# Designing a nanobody against a DsrE family protein

The target is a DsrE family protein from Sporomusaceae: MLKAVLHVDEPIKWQLTLANTENLIADVGLENVTLEIIANAAAVKIFGSTESEVASVIEKMKELSNHNVKIIACRNALRANAINEDTLPSYITVVPAGITRIIKKQSEGYSYVKP

The starting nanobody, numbered sequentially along its chain: QVQLQESGGGLVQAGGSLRLSCAASGRTFSLSGMGWFRQAPGKEREFVAAVFLSLGFTYYADSVKGRFTISRDNAKNTVFLQMNSLKPEDTAVYYCAGQSELRAIYSEENYDYWGKGTQVTVSS

A model of the two together, with the target as the first chain:
């Protein structure tokens, strides 16, 4: 069982992060991995955007969440970017501090991946 | 259950093009990925191309990269295989395959649903 936390801290990295996730799934299958995607810093701006390219990323997040991939947003980052967490898709988990979650997951044996 | 039906096969001259279609019916909302495999006479069935239907990334066998393109319709119930620059070694029965989980895509054992196949013959 592979365990990984993927860290997204810039909006431009969402596409690469999703590509890495898809390639991992294509190679080993989602039944053989436990995945979390953690967004902090400016990466959370994707949740406040209305651009059409963002819609495709959000749809991919929804599909991954339907298959038990946890998608996590940092509350401190949401506040810093004036994004109300009540407007996020219901499948997004909000944690007080993204960095704390990243450290805790590594202590639980998750591999850290920053695309 | 999901049923898969291929179409678009036939005879074509080397260098030509064909477009295969695979229509999914039944409980199609449960499909997470679809792909194409092929089997030439006397050979084992091999991976050609696949796509995760909602995620959208496409994957290809090395032997077809740059010549074949897999795509899907907006409803994600049909996948297509555009085959360009066809060679005699592309001659095979082409099978559509589907999986209901996000499983590894390269091995046939990870696919739960299979079409009956469509013959593609490339003449030299």
């Amino acid at each position: 069982m592979l365990k990984a936390v993927l860290h997204v801290d810039e909006p431009i990295k969402w596409q690469l992060t999703l590509a890495n996730t898809e390639n991992l799934i294509a190679d080993v299958g989602l039944e053989n991995v436990t995945l979390e995607i953690i967004a902090n810093a400016a990466a959370v701006k994707i949740f406040g955007s209305t651009e059409s390219e963002v819609a495709s990323v959000i749809e991919k997040m929804k599909e991954l969440s339907n298959h038990n991939v946890k998608i996590i947003a940092c509350r401190n980052a949401l506040r810093a970017n004036a994004i109300n967490e009540d407007t996020l898709p219901s499948y997004i988990t909000v944690v007080p501090a993204g960095i704390t979650r990243i450290i805790k997951k590594q202590s639980e044996g998750y591999s850290y991946v920053k695309p | 259950q999901v049923q898969l039906q291929e179409s678009g096969g036939g005879l074509v001259q080397a260098g030509g093009s064909l477009r295969l279609s695979c229509a999914a019916s039944g409980r199609t909302f449960s499909l997470s990925g679809m792909g194409w495999f092929r089997q030439a006479p006397g050979k084992e069935r091999e991976f050609v191309a696949a796509v995760f239907l909602s995620l959208g990334f496409t994957y290809y066998a090395d032997s077809v990269k740059g010549r074949f393109t897999i795509s899907r319709d907006n409803a994600k119930n049909t996948v297509f295989l555009q085959m360009n620059s066809l060679k005699p070694e592309d001659t095979a029965v082409y099978y559509c395959a589907g999986q209901s989980e996000l499983r590894a895509i390269y091995s046939e054992e990870n696919y739960d649903y299979w079409g009956k196949g469509t013959q593609v013959t490339v003449s030299s």

All structures and effects on binding described here come from computational prediction, not laboratory measurement.

## Round 1: Y59->F

Binder Y59, in CDR2, packs against target N23 and A26 and hydrogen-bonds to N23 and the backbone of E22. With Y59->F, the predicted association is favored over the starting design, making this the current lead.

F59 gives up both hydrogen bonds but lies against target E22, N23 and A26, and binder F52 now reaches E22 too. Ring packing on this helix may matter more than the hydroxyl, whose bonds must compete with water.

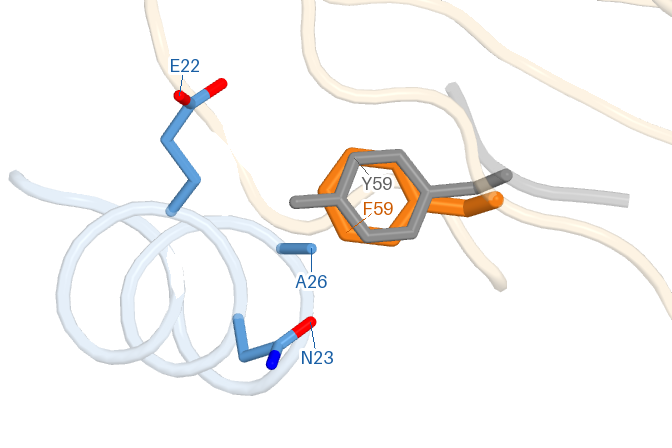
Y59->F beside target E22, N23 and A26, with the old side chain gray, the new one orange and target residues blue. Only one of the repeated predictions is pictured each time, with dashes for its possible hydrogen bonds; the text follows the consensus of the predictions, so the two can differ.

## Round 2: Y106->W

Binder Y106, in CDR3, rests on target A26. The model suggests that Y106->W greatly hinders recognition of the target.

W106 only grazes target A26 and D27. Binder F57 gains contact with K60 and L64, but F52 and L55 lose E22, S54 loses E63, and binder E101 comes near the like-charged target E31. The larger ring probably fits poorly and unsettles the rest of the interface.

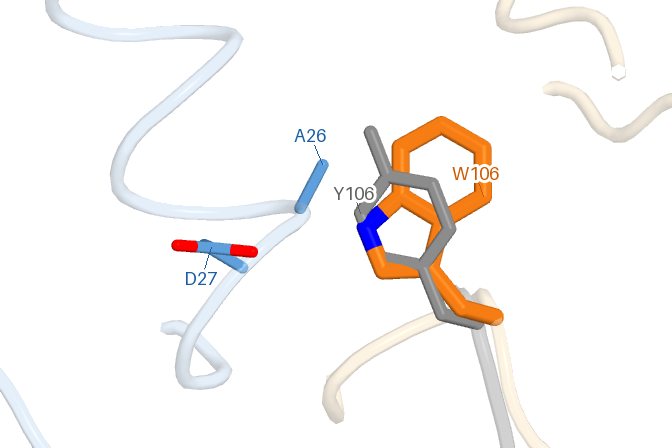
Y106->W with target A26 and D27.

## Round 3: F52->D/L102->K

Binder F52, in CDR2, covers target E22, I25 and A26. Binder L102, in CDR3, contacts target L30 and H67 and shares a backbone hydrogen bond with L30. Together, the changes hurt predicted binding severely.

The model cannot place this variant with confidence. Both changes put charge against largely nonpolar surface, where shedding water is costly, but either could be responsible.

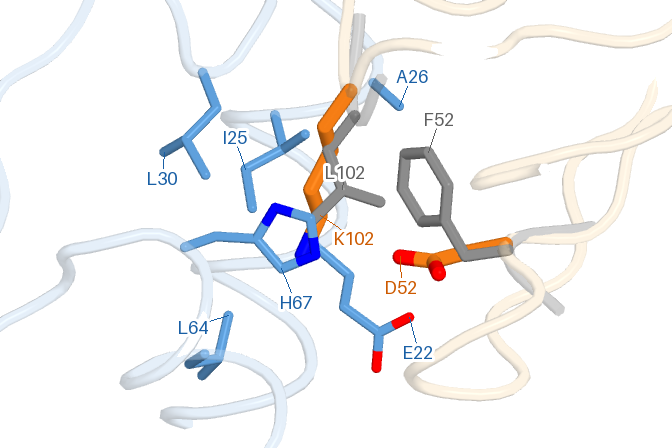
F52->D/L102->K overlaid on the lead's pose, with target E22, I25, A26, L30, L64 and H67.

## Round 4: L55->I/Y106->H

Binder L55, in CDR2, nestles among target E22, K60, E63 and L64, with a backbone hydrogen bond to K60, while binder Y106 rests on A26. The variant's predicted interface is far worse than the current lead's.

No reliable pose emerges. Isoleucine branches closer to the backbone than leucine, and histidine is smaller and more polar than tyrosine. Either might spoil the fit.

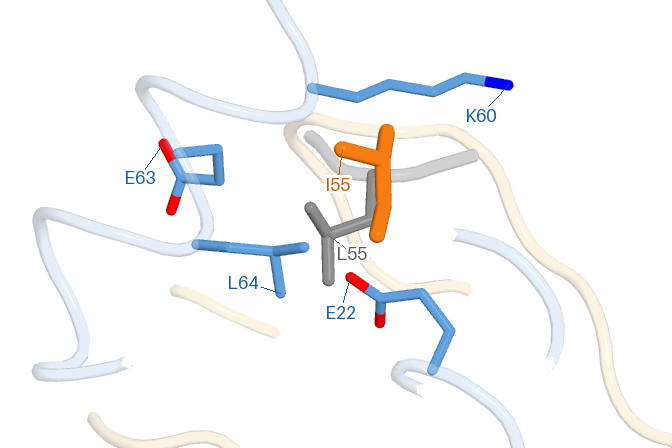
L55->I with target E22, K60, E63 and L64.

## Round 5: F57->G

Binder F57, in CDR2, packs against target A19 and E22 and makes a backbone hydrogen bond to E22. With F57->G, the predicted association is favored over the current lead, so the change is kept.

G57 retains the hydrogen bond, while the ring's packing disappears, as does a salt bridge between binder R103 and target E31. These losses do not explain the gain. Perhaps glycine lets the loop settle more comfortably.

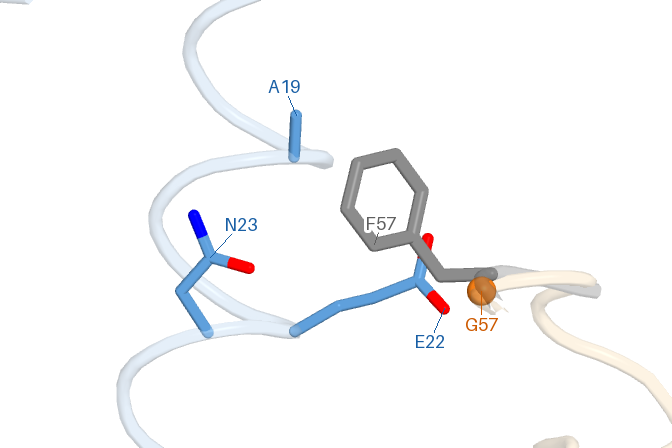
F57->G with target A19, E22 and N23.

## Round 6: Y106->F

Binder Y106 still lies on target A26. The model suggests that Y106->F leaves recognition about the same, and the lead keeps tyrosine.

F106 makes the same contact. The hydroxyl appears dispensable, and the contrast with tryptophan suggests that a six-membered ring is a suitable size.

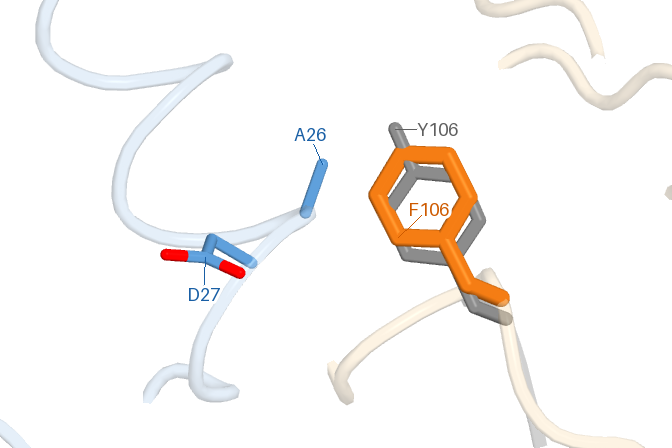
Y106->F with target A26 and D27.

## Round 7: L55->T/R103->G

Binder L55 sits among target E22, K60, E63 and L64, while R103, in CDR3, only brushes target I25, G29, L30 and E31. This pair of changes hurts predicted binding.

T55 hydrogen-bonds to target E22 and still touches E63 and L64, but loses K60. G103 makes only glancing contacts, and binder S54 gains a hydrogen bond to target H67. The new bonds may not repay leucine's lost packing, although glycine could also loosen CDR3.

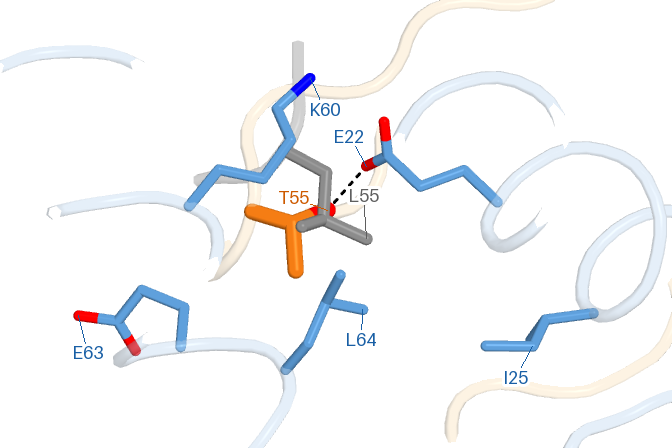
L55->T with target E22, I25, K60, E63 and L64.

## Round 8: L55->H

This time binder L55, with its contacts to target E22, K60, E63 and L64, changes alone. The predicted interface with L55->H is far worse than the current lead's.

H55 lies against target E59 and E63, losing the other contacts and the backbone hydrogen bond. A polar ring seems ill-suited to a site formed by L64 and, presumably, the hydrocarbon stems of the charged residues.

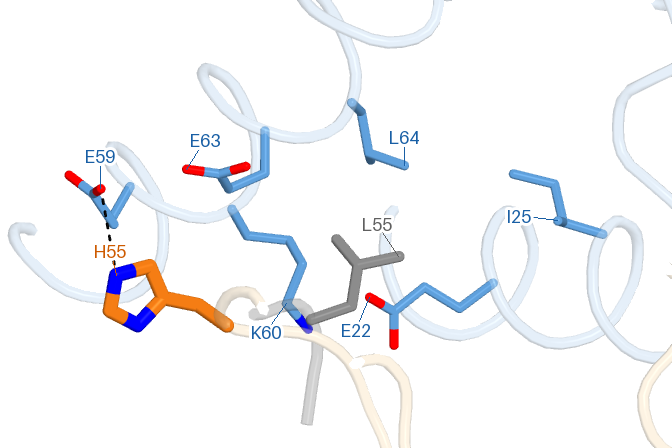
L55->H with target E22, I25, E59, K60, E63 and L64.

## Round 9: L55->F

Binder L55, lodged between target E22 and the helix carrying K60, E63 and L64, now becomes phenylalanine. The predicted association is disfavored relative to the current lead.

F55 keeps all these contacts and the backbone hydrogen bond, so lost partners cannot explain the drop. Its nonpolar character probably makes it less damaging than histidine, but a broad, flat ring may fit less snugly than leucine.

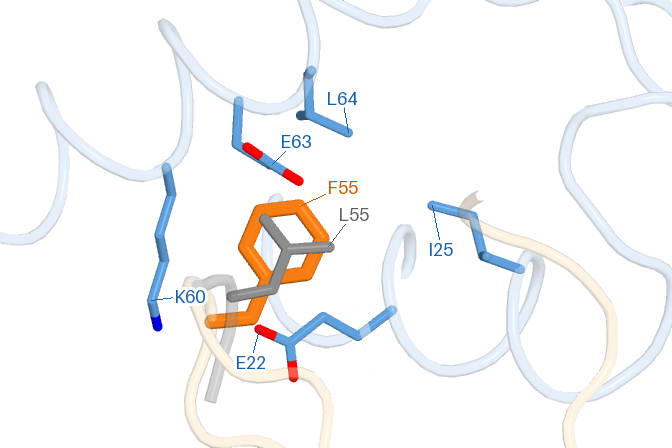
L55->F with target E22, I25, K60, E63 and L64.

## Round 10: S32->K/F59->Y

Binder S32, in CDR1, hydrogen-bonds to target H67, and binder F59 lies on E22 and A26. The model suggests that the pair has little effect on recognition, and the lead is unchanged.

K32 packs against H67 instead of bonding to it. Y59 recovers its hydrogen bonds to E22 and N23, while binder Y106 loses A26. Opposing effects could be cancelling, so neither change can be called neutral alone.

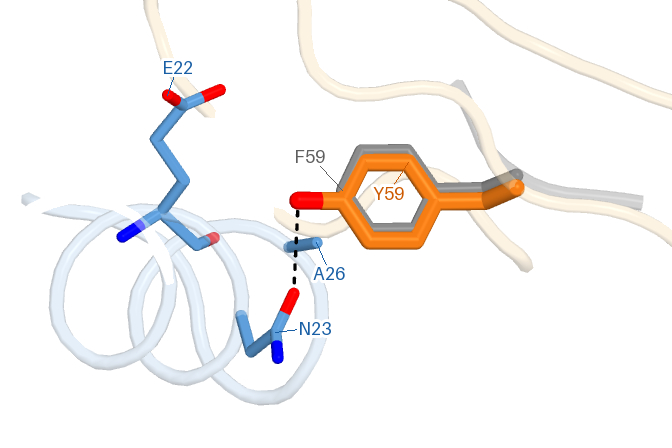
F59->Y with target E22, N23 and A26.

## Round 11: F52->S

The ring of binder F52 spans target E22, I25 and A26. Replacing it with serine hurts predicted binding.

S52 scarcely reaches E22, and binder S54 loses contact with target E63. A small polar side chain probably leaves the nonpolar patch at I25 and A26 poorly covered, which would also fit the earlier result with aspartate.

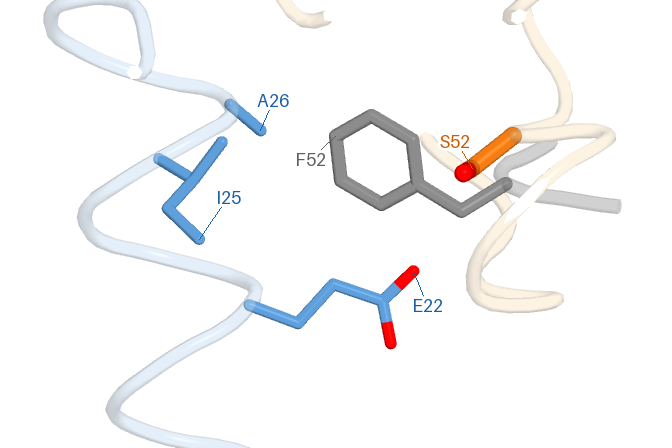
F52->S with target E22, I25 and A26.

## Round 12: F59->H

Binder F59 packs against target E22 and A26. The predicted interface with F59->H is worse than the current lead's.

H59 touches only A26. This smaller, more polar ring seems to offer neither phenylalanine's coverage nor tyrosine's hydrogen bonds.

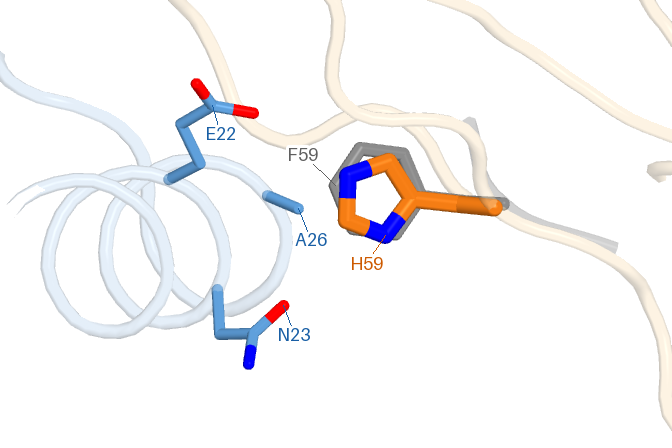
F59->H with target E22, N23 and A26.

## Round 13: L102->V/A104->D

In CDR3, binder L102 contacts target I25, L30 and H67, and A104 sits against target V28. With both changed, the predicted association is strongly disfavored relative to the current lead.

V102 keeps its packing and backbone hydrogen bond with L30 but loses I25 and H67. D104 lies against target D27 instead of V28. Binder S54 also loses E63, and L55 loses E22. Shorter reach and repulsion between the aspartates are both plausible causes, and this round cannot separate them.

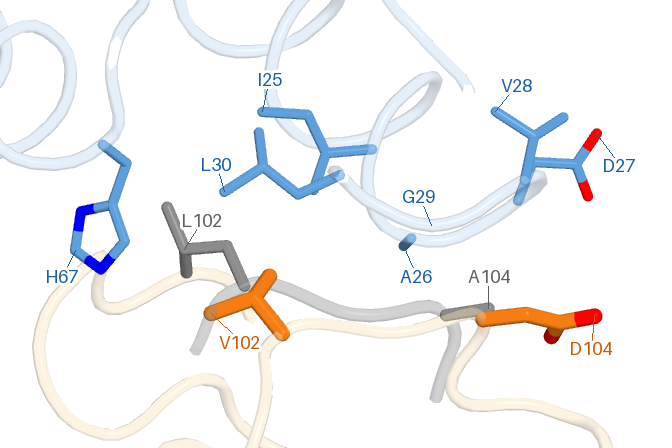
L102->V/A104->D with target I25, A26, D27, V28, G29, L30 and H67.

## Round 14: L55->N

Binder L55, which contacts target E22, K60, E63 and L64, becomes the similarly shaped asparagine. The model suggests that this greatly hinders recognition.

It finds no dependable binding pose. Shape alone appears insufficient, probably because an amide is costly to bury where leucine's methyl groups sat.

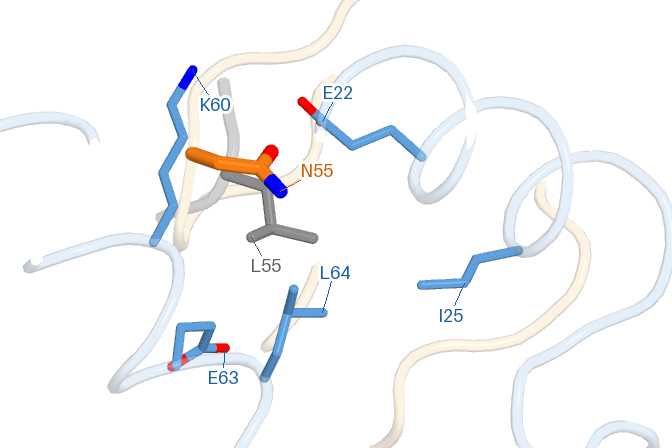
L55->N overlaid on the lead's pose, with target E22, I25, K60, E63 and L64.

## Round 15: L55->R

Binder L55 packs beside two target acids, E22 and E63, as well as K60 and L64. Changing it to arginine hurts predicted binding severely.

The pose shifts, leaving R55 only skimming target E59 and K60. Despite the nearby acids, the site apparently cannot accommodate a long, charged side chain.

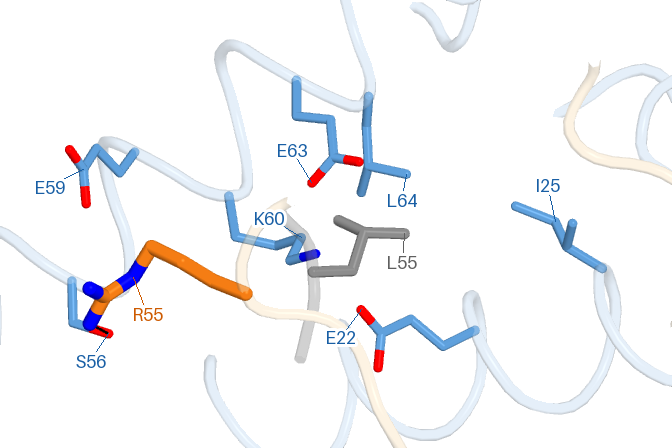
L55->R with target E22, I25, S56, E59, K60, E63 and L64.

## Round 16: S54->K/E101->S

Binder S54, in CDR2, touches target E63, while E101, in CDR3, has no stable contact with the target. The predicted interface with both changes is better than the current lead's, and both are kept.

K54 packs against E63, S101 still has no steady partner, and binder R103 regains its salt bridge to target E31. Adding a positive charge and removing a negative one plausibly suits this acidic surface, though neither change can be credited alone.

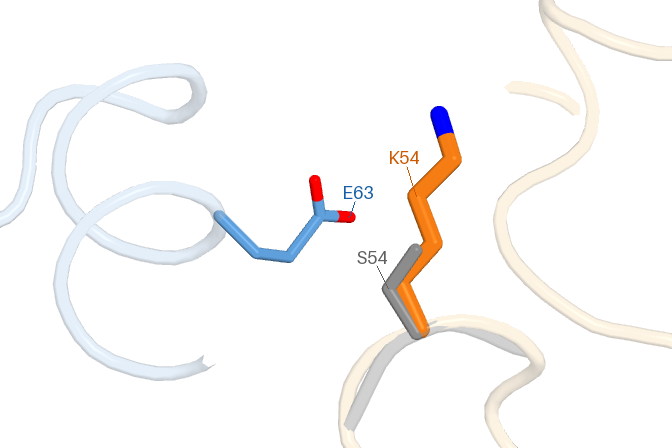
S54->K with target E63.

## What the predictions favor

The best design overall carries S54->K/F57->G/Y59->F/E101->S. It has a confidently modelled interface and is predicted to bind far better than the starting nanobody.

Its sequence is: QVQLQESGGGLVQAGGSLRLSCAASGRTFSLSGMGWFRQAPGKEREFVAAVFLKLGGTFYADSVKGRFTISRDNAKNTVFLQMNSLKPEDTAVYYCAGQSSLRAIYSEENYDYWGKGTQVTVSS

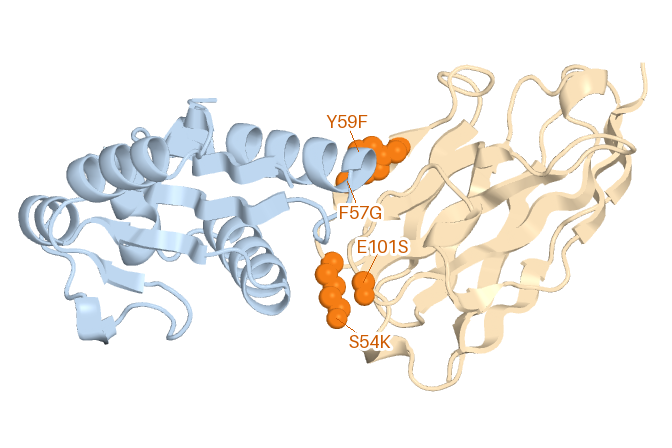
The final complex, with the target pale blue, the binder pale orange and side chains that differ from the start as orange spheres.

The predictions favor nonpolar side chains fitted against the target's helical stretches at E22 to V28 and K60 to H67, supported by backbone hydrogen bonds. Binder position 55 prefers leucine, set among target E22, K60, E63 and L64, over every replacement tried. Phenylalanine suits positions 52 and 59, covering the surface around target E22 and A26, while tyrosine or phenylalanine serves at 106. Glycine at 57 supplies the backbone bond to E22 without a side chain.

In CDR3, the favored design keeps L102 against target I25, L30 and H67, and the small A104 against V28, although both were tested only in paired changes. The backbones of binder L102 and I105 bond to target L30 and A26, respectively, and binder S32 bonds to H67. Charge appears most useful around this nonpolar core, with binder K54 beside target E63, R103 paired with E31, and no acid at 101.

The predictions argue against polar, charged or bulky replacements at binder position 55, serine at 52, histidine at 59 and tryptophan at 106. With less certainty, they also discourage charge at 52 or 102, a shorter side chain at 102, and an acid at 104 beside target D27.